The target is ACPL_6756, a UPF0310 protein from Actinomycetota, and the sequence shown may be a single domain of it.

Target: MKHWLGVVCRDHVRRGVERGIAQLGHGKRAGLARLAAGDGFVYYSPRTSLRDGAPLRAFTALGVVADGEIWQADEGDFQPWRRRIDYLPEVSETPIASLALAFTAQPGWGMQLRRGLVQLSEADFGRIRAAMLAVG

Starting nanobody: QVQLVESGGGLVRPGGSLRLSCAASGSTISNYVLGWYRQAPGKQRELVARISRSGKTGYADSVKGRFTISRDNAKNAVYLQMNSLKPEDTAVYYCNAMKWTEHFVKYWGQGTQVTVSS

Modelled complex:
Amino acid sequence: MKHWLGVVCRDHVRRGVERGIAQLGHGKRAGLARLAAGDGFVYYSPRTSLRDGAPLRAFTALGVVADGEIWQADEGDFQPWRRRIDYLPEVSETPIASLALAFTAQPGWGMQLRRGLVQLSEADFGRIRAAMLAVG
Amino acid sequence: QVQLVESGGGLVRPGGSLRLSCAASGSTISNYVLGWYRQAPGKQRELVARISRSGKTGYADSVKGRFTISRDNAKNAVYLQMNSLKPEDTAVYYCNAMKWTEHFVKYWGQGTQVTVSS
């Protein structure tokens, strides 16, 4: 099992959670092709929305990559690649600053987030998962 | 170990209604996220509806307004009320239960056939 962090603003995360899907890199295939069924998946949202949103810097969704393959949707002038995620709908939005992650202790970790998809260690993912699910 | 058994599928005309039931055994479902998925021939299984531990619901766009998921923790059951059925709703419907504590666990029922035809 691999563990993935996707970087997407919160309003796009919420739409994806409602639909049970993930979309990365403005609909590109490459990031989604790295995911496998059974992998852990968490969204990090630096902002509430893409253009005019407020800073957020929190983990906003949690799930497991579902069975099935990636596919290309057709929305007219936009054909994004998508993958299905089994999201847990009740999670606490968890500020990244509230966690002591090995990832965030490394120099330049913020630059890695600009890649839009980051592989996490099992330990760091476990810390994020535990915090997001702590509401009981 | 949770076992899930669906019932209530069948043949119905367009515009009709069906109520699917899913009985759980082996463990209580109160701590699980519950859902209904469907799979039409030649298609991938897709989420239809889900309900959280606290009763918060979510629906696929294609069924929103027509289908209602509910849970009864005392009876260890989850339901799907399907109204205004269309031929494109024809599929095998699967009950699902999932939770994540130390391990992610996910259980499926055997499925129940729903056929909507004129």

The site spans the target's strand residues V64, D86 and Y87, the loop from L88 to E90, and helices bearing E18, R19, R129 and L133. Both chains are numbered sequentially, with no antibody scheme. Every structure and outcome here is computed, and none is measured. Each mutant is compared with the working design, the best so far, and its swaps are kept only where stated.

## Mutant 1

The binder's E102, in CDR3, only grazes the target's R129. What does E to P at position 102 do?

Predicted affinity rises, and this becomes the working design. The backbone of P102 hydrogen-bonds to R129, while the binder's W100 gains the target's Y87 and P89 and loses L62. Proline restricts the backbone, so it may hold CDR3 in a better-fitting shape.

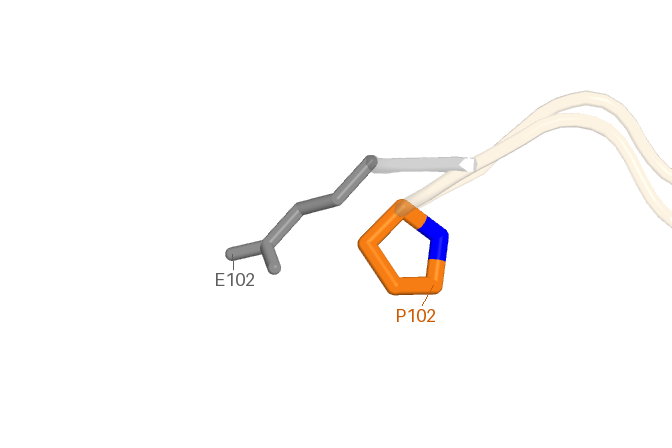
E to P at position 102, with the old side chain gray and the new one orange; target residues, blue in these close-ups, are too distant to appear. The close-ups each come from a single predicted structure, whose polar contacts are dashed; the discussion ignores those that don't recur across predictions.

## Mutant 2

The binder's W100 rests against the target's Y87, L88 and P89, with a backbone hydrogen bond to R129. How does W to Y at position 100 fare?

The swap is predicted to weaken binding. Tyrosine keeps L88 and R129, meets G63 and V64, and bonds to the backbone of D86, but loses Y87 and P89. Its single ring probably covers this surface less well than tryptophan's two.

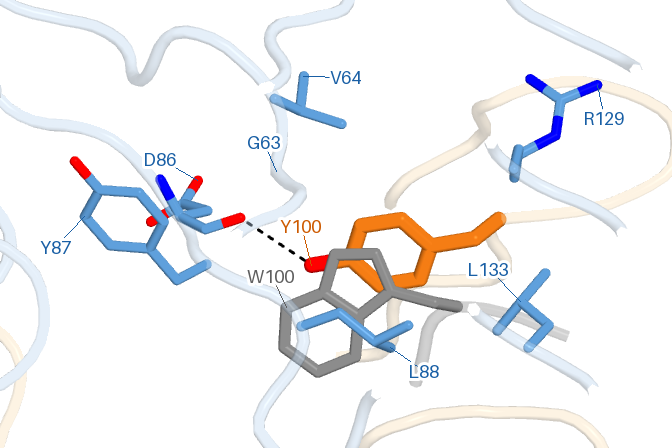
W to Y at position 100, with the target's V64, D86, Y87, L88 and R129.

## Mutant 3

In CDR1, the binder's V33 touches the target's P89. What follows from V to R at position 33?

Predicted affinity falls. Arginine still meets P89, but the binder's R50 loses both P89 and its hydrogen bond to the target's Y87 backbone. A second long, positive side chain may crowd or repel R50.

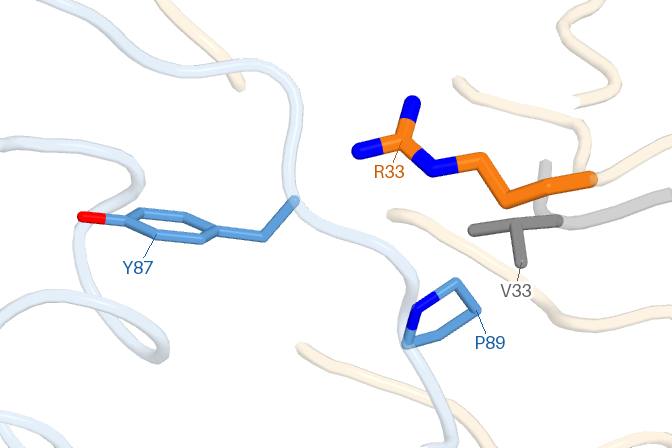
V to R at position 33, with the target's Y87 and P89.

## Mutant 4

The binder's V33 touches the target's P89, and its R53, in CDR2, hydrogen-bonds to the backbone of G136. What about V to A at position 33 together with R to K at position 53?

The pair is predicted to strengthen binding, and both swaps enter the working design. A33 still reaches P89, while K53 has no lasting target contact. These contacts do not explain the gain, and neither swap can be credited alone.

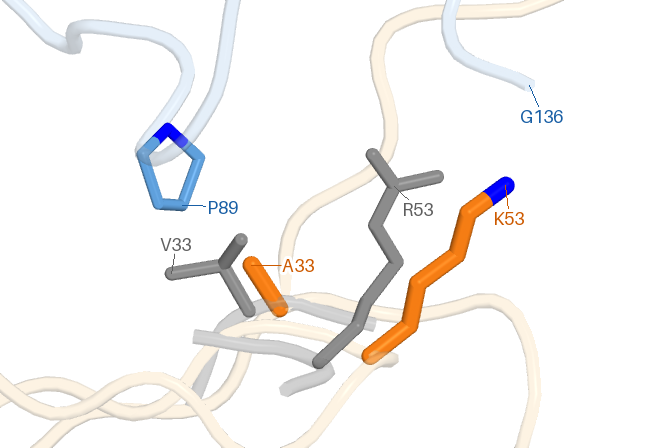
V to A at position 33 and R to K at position 53, with the target's P89 and G136.

## Mutant 5

The binder's W100 now bonds to the target's D86 backbone as well as contacting Y87, L88, P89 and R129. What does W to Y at position 100 do in this setting?

Predicted affinity falls sharply. Tyrosine bonds to the backbones of D86 and Y87 and touches Y87 and L88, but loses P89 and R129. An extra hydrogen bond apparently cannot replace the larger ring system.

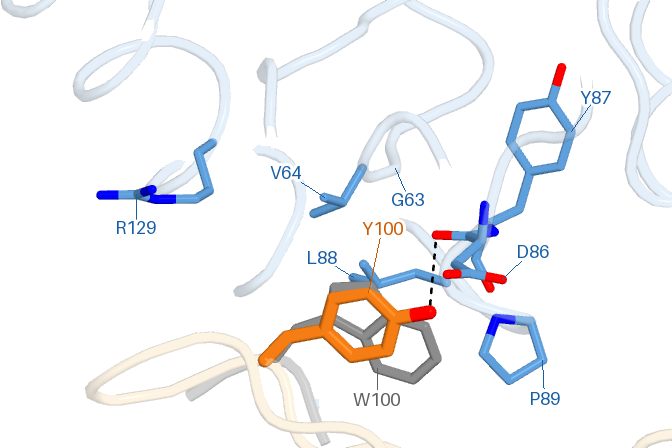
W to Y at position 100, with the target's D86 to P89 and R129.

## Mutant 6

In CDR3, the binder's F104 lies against the target's V64 and D86. What is the effect of F to P at position 104?

Binding is predicted to be far weaker. Proline touches V64 and M1 but leaves D86, and the binder's W100 loses Y87, P89 and R129. Removing the aromatic ring while constraining the backbone probably displaces the loop.

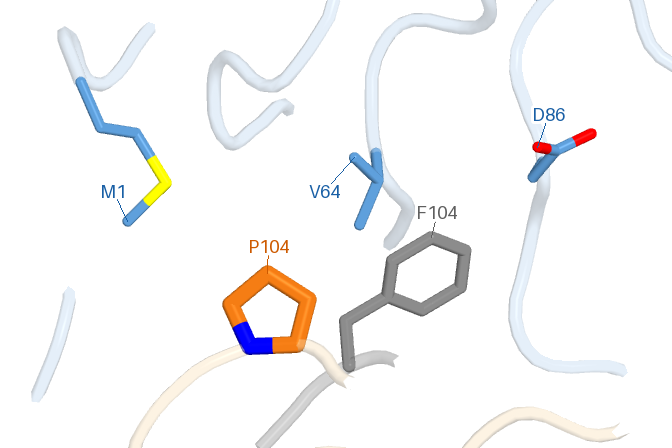
F to P at position 104, with the target's M1, V64 and D86.

## Mutant 7

The binder's T101, also in CDR3, contacts the target's L133. How does T to M at position 101 compare?

Predicted affinity falls. Methionine touches the same leucine, a reasonable nonpolar partner, so the contacts leave the loss unexplained.

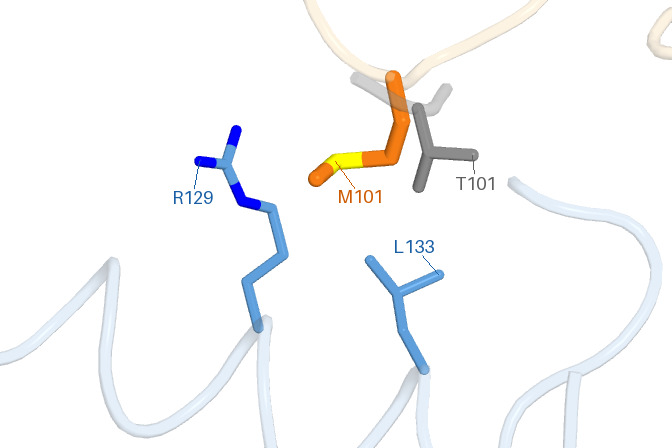
T to M at position 101, with the target's R129 and L133.

## Mutant 8

The binder's P102 now only brushes the target's R129. What happens with P to D at position 102?

This swap is predicted to weaken binding. Aspartate finds no stable partner despite the nearby arginine, and the binder's W100 slides from Y87, P89 and R129 toward L62, G63 and V64. This resembles its placement with the original glutamate, suggesting that proline helps by positioning W100.

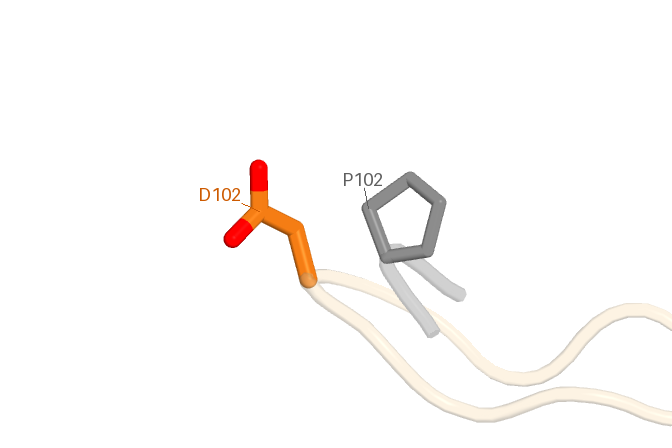
P to D at position 102, with no target residue near enough to draw.

## Mutant 9

The binder's F104 sits on the target's V64 and D86. What comes of F to Y at position 104?

Predicted affinity rises, and the working design takes on Y104. Tyrosine keeps both contacts and adds a hydrogen bond to D86, the likely source of the gain. The framework shifts too: the binder's Q44 and L47 meet the target's W71 and R19, while Q44 loses its bond to E69 and D61 its salt bridge to R19.

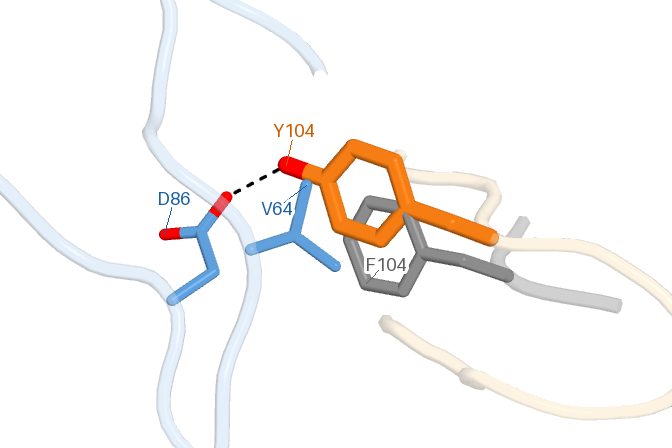
F to Y at position 104, with the target's V64 and D86.

## Mutant 10

With Y104 in place, the binder's W100 spans the target's D86 to P89 and bonds to R129. How does W to Y at position 100 turn out here?

Predicted affinity drops steeply. Tyrosine retains L88 and hydrogen bonds involving Y87 and R129, but leaves D86 and P89. The binder's R50 also loses its bond to Y87, and K106 its salt bridge to D67, so the smaller ring seems to loosen the wider interface.

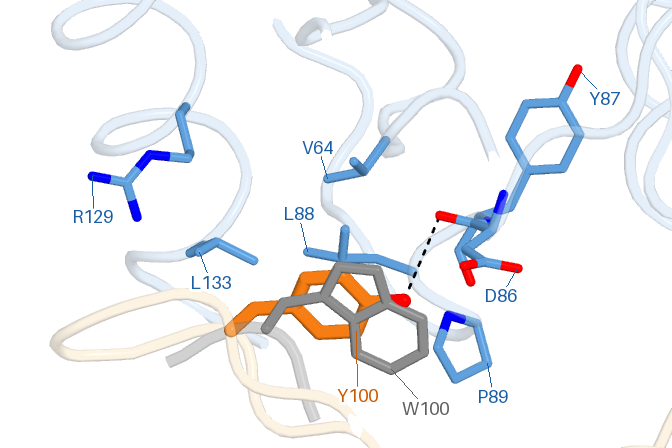
W to Y at position 100, with the target's V64, D86 to P89 and R129.

## Mutant 11

The binder's T101 now lightly touches the target's R129 and L133. What does T to F at position 101 bring?

Predicted affinity is about the same, and threonine stays. Phenylalanine sits more fully against both residues. As with methionine, extra nonpolar bulk brings no clear benefit, suggesting that this contact contributes little.

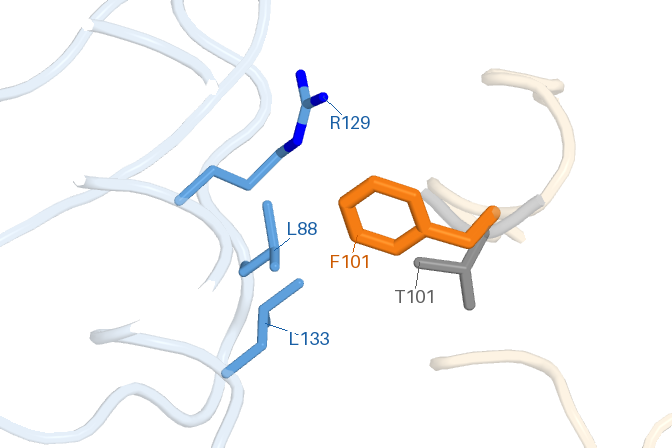
T to F at position 101, with the target's L88, R129 and L133.

## Mutant 12

The binder's Y104 covers the target's V64 and hydrogen-bonds to D86. What results from Y to D at position 104?

The swap is predicted to weaken binding greatly, and the modelled pose is too uncertain for its contacts to be read. Aspartate removes the ring and would put a negative charge near D86, either of which could be costly.

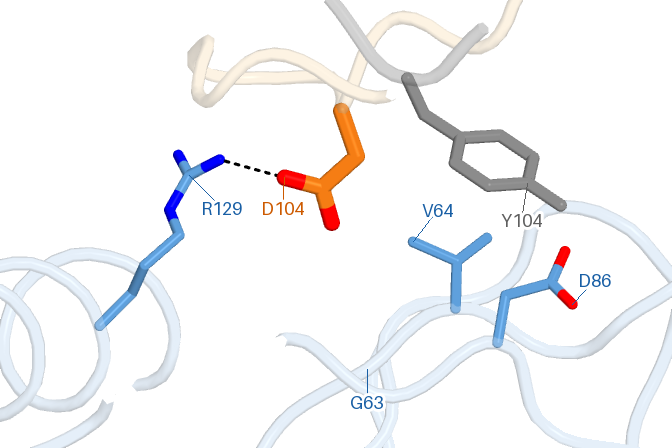
Y to D at position 104, with the target's G63, V64, D86 and R129.

## Mutant 13

In CDR2, the binder's S54 hydrogen-bonds to the target's E90. Where does S to T at position 54 lead?

Predicted affinity holds roughly steady, so serine remains. Threonine makes the same bond with its own hydroxyl, and the added methyl group appears to matter little.

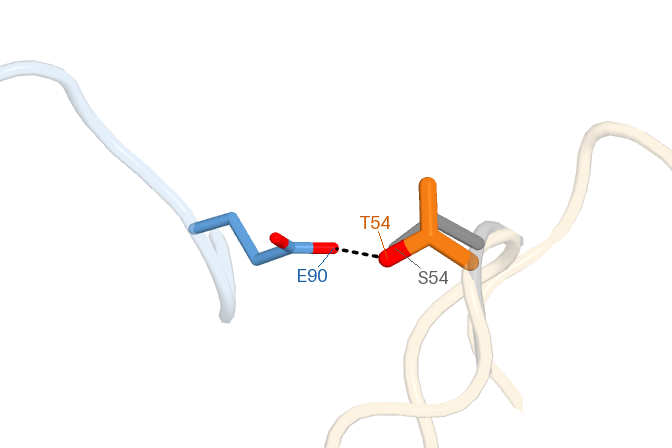
S to T at position 54, with the target's E90.

## Mutant 14

The binder's S54 bonds to the target's E90, while W100 contacts D86 to P89 and R129. What about S to H at position 54 with W to Y at position 100?

Predicted affinity falls a long way. Histidine keeps the E90 bond and leans against that residue, while tyrosine again loses P89. The tyrosine swap alone is very costly in this working design, so it probably accounts for the fall, and histidine's own effect is unknown.

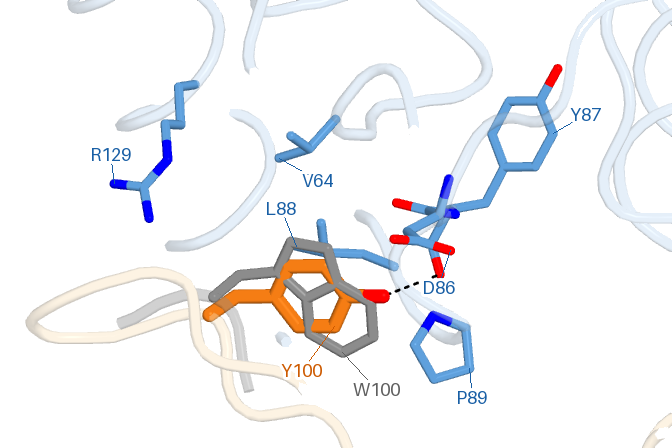
W to Y at position 100, with the target's V64, D86 to P89 and R129.

## Mutant 15

The binder's S52, in CDR2, touches the target's P89 and hydrogen-bonds to E90. How does S to L at position 52 play out?

Weaker binding is predicted. Leucine touches both residues but cannot make the hydrogen bond. The binder's A33 also loses P89, L47 loses R19, and R50 loses Y87, suggesting that the added bulk pushes neighbors off the target.

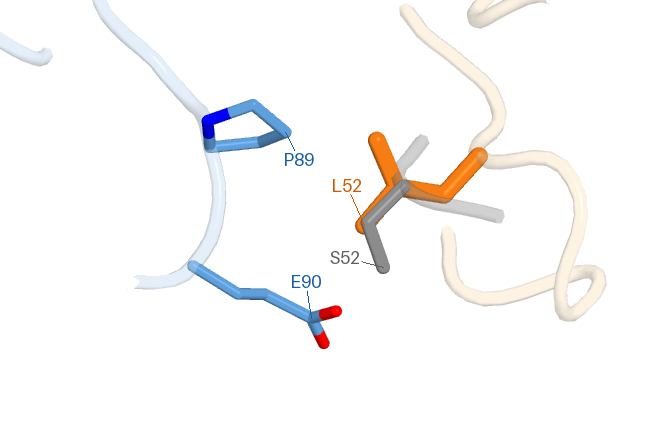
S to L at position 52, with the target's P89 and E90.

## Mutant 16

The binder's Y104 contacts the target's V64 and bonds to D86. What is the outcome of Y to I at position 104?

Predicted affinity falls heavily, and no reliable placement of the binder emerges. Isoleucine is uncharged, yet it loses ground as aspartate and proline do, which points to a need for a flat aromatic ring.

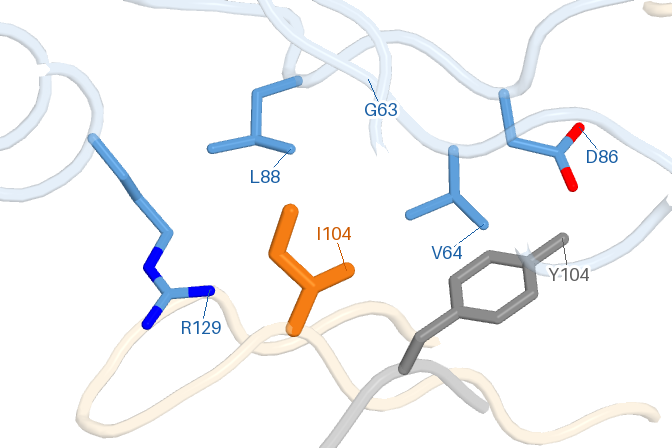
Y to I at position 104, with the target's V64, D86, L88 and R129.

## Mutant 17

In CDR2, the binder's R50 bonds to the target's Y87 backbone and touches P89, while K56 lies along E90. What do R to L at position 50 and K to R at position 56 do together?

They are predicted to weaken binding substantially. R56 keeps the E90 contact, but L50 has no consistent partner, and the binder's K106 loses its salt bridge to D67. Losing the long, hydrogen-bonding arginine at 50 is the likelier cause, though neither swap is tested alone.

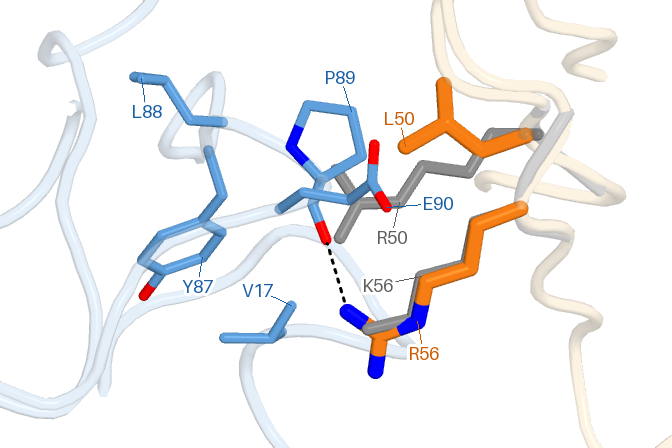
R to L at position 50 and K to R at position 56, with the target's V17 and Y87 to E90.

## What the target wants

The best design overall is mutant 9, carrying A33, K53, P102 and Y104. Its modelled interface is confident, and its predicted affinity is far above that of the start.

Final nanobody: QVQLVESGGGLVRPGGSLRLSCAASGSTISNYALGWYRQAPGKQRELVARISKSGKTGYADSVKGRFTISRDNAKNAVYLQMNSLKPEDTAVYYCNAMKWTPHYVKYWGQGTQVTVSS

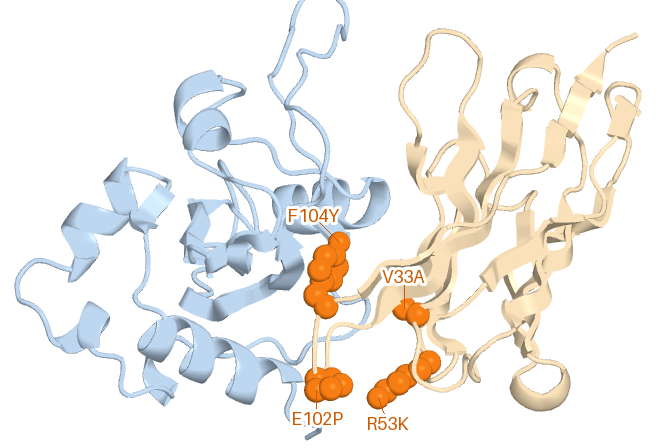
The final complex, with the target pale blue, the binder pale orange and the side chains that differ from the start as orange spheres.

The predictions favor two aromatic anchors in the binder's CDR3: tryptophan at 100, spanning the target's D86 to P89, and tyrosine at 104, covering V64 and bonding to D86. Proline at 102 appears to position them, while extra bulk at 101 offers no gain.

In CDR2, they favor small hydroxyl side chains facing the target's E90, with serine at 52 and serine or threonine at 54. Arginine at 50, reaching the Y87 backbone, seems worth keeping. A small nonpolar residue at 33 suits P89, though alanine is supported only together with K53.

The choices to avoid, on these predictions, are tyrosine at 100, a nonaromatic residue at 104, an acid at 102, methionine at 101, arginine at 33 and leucine at 52.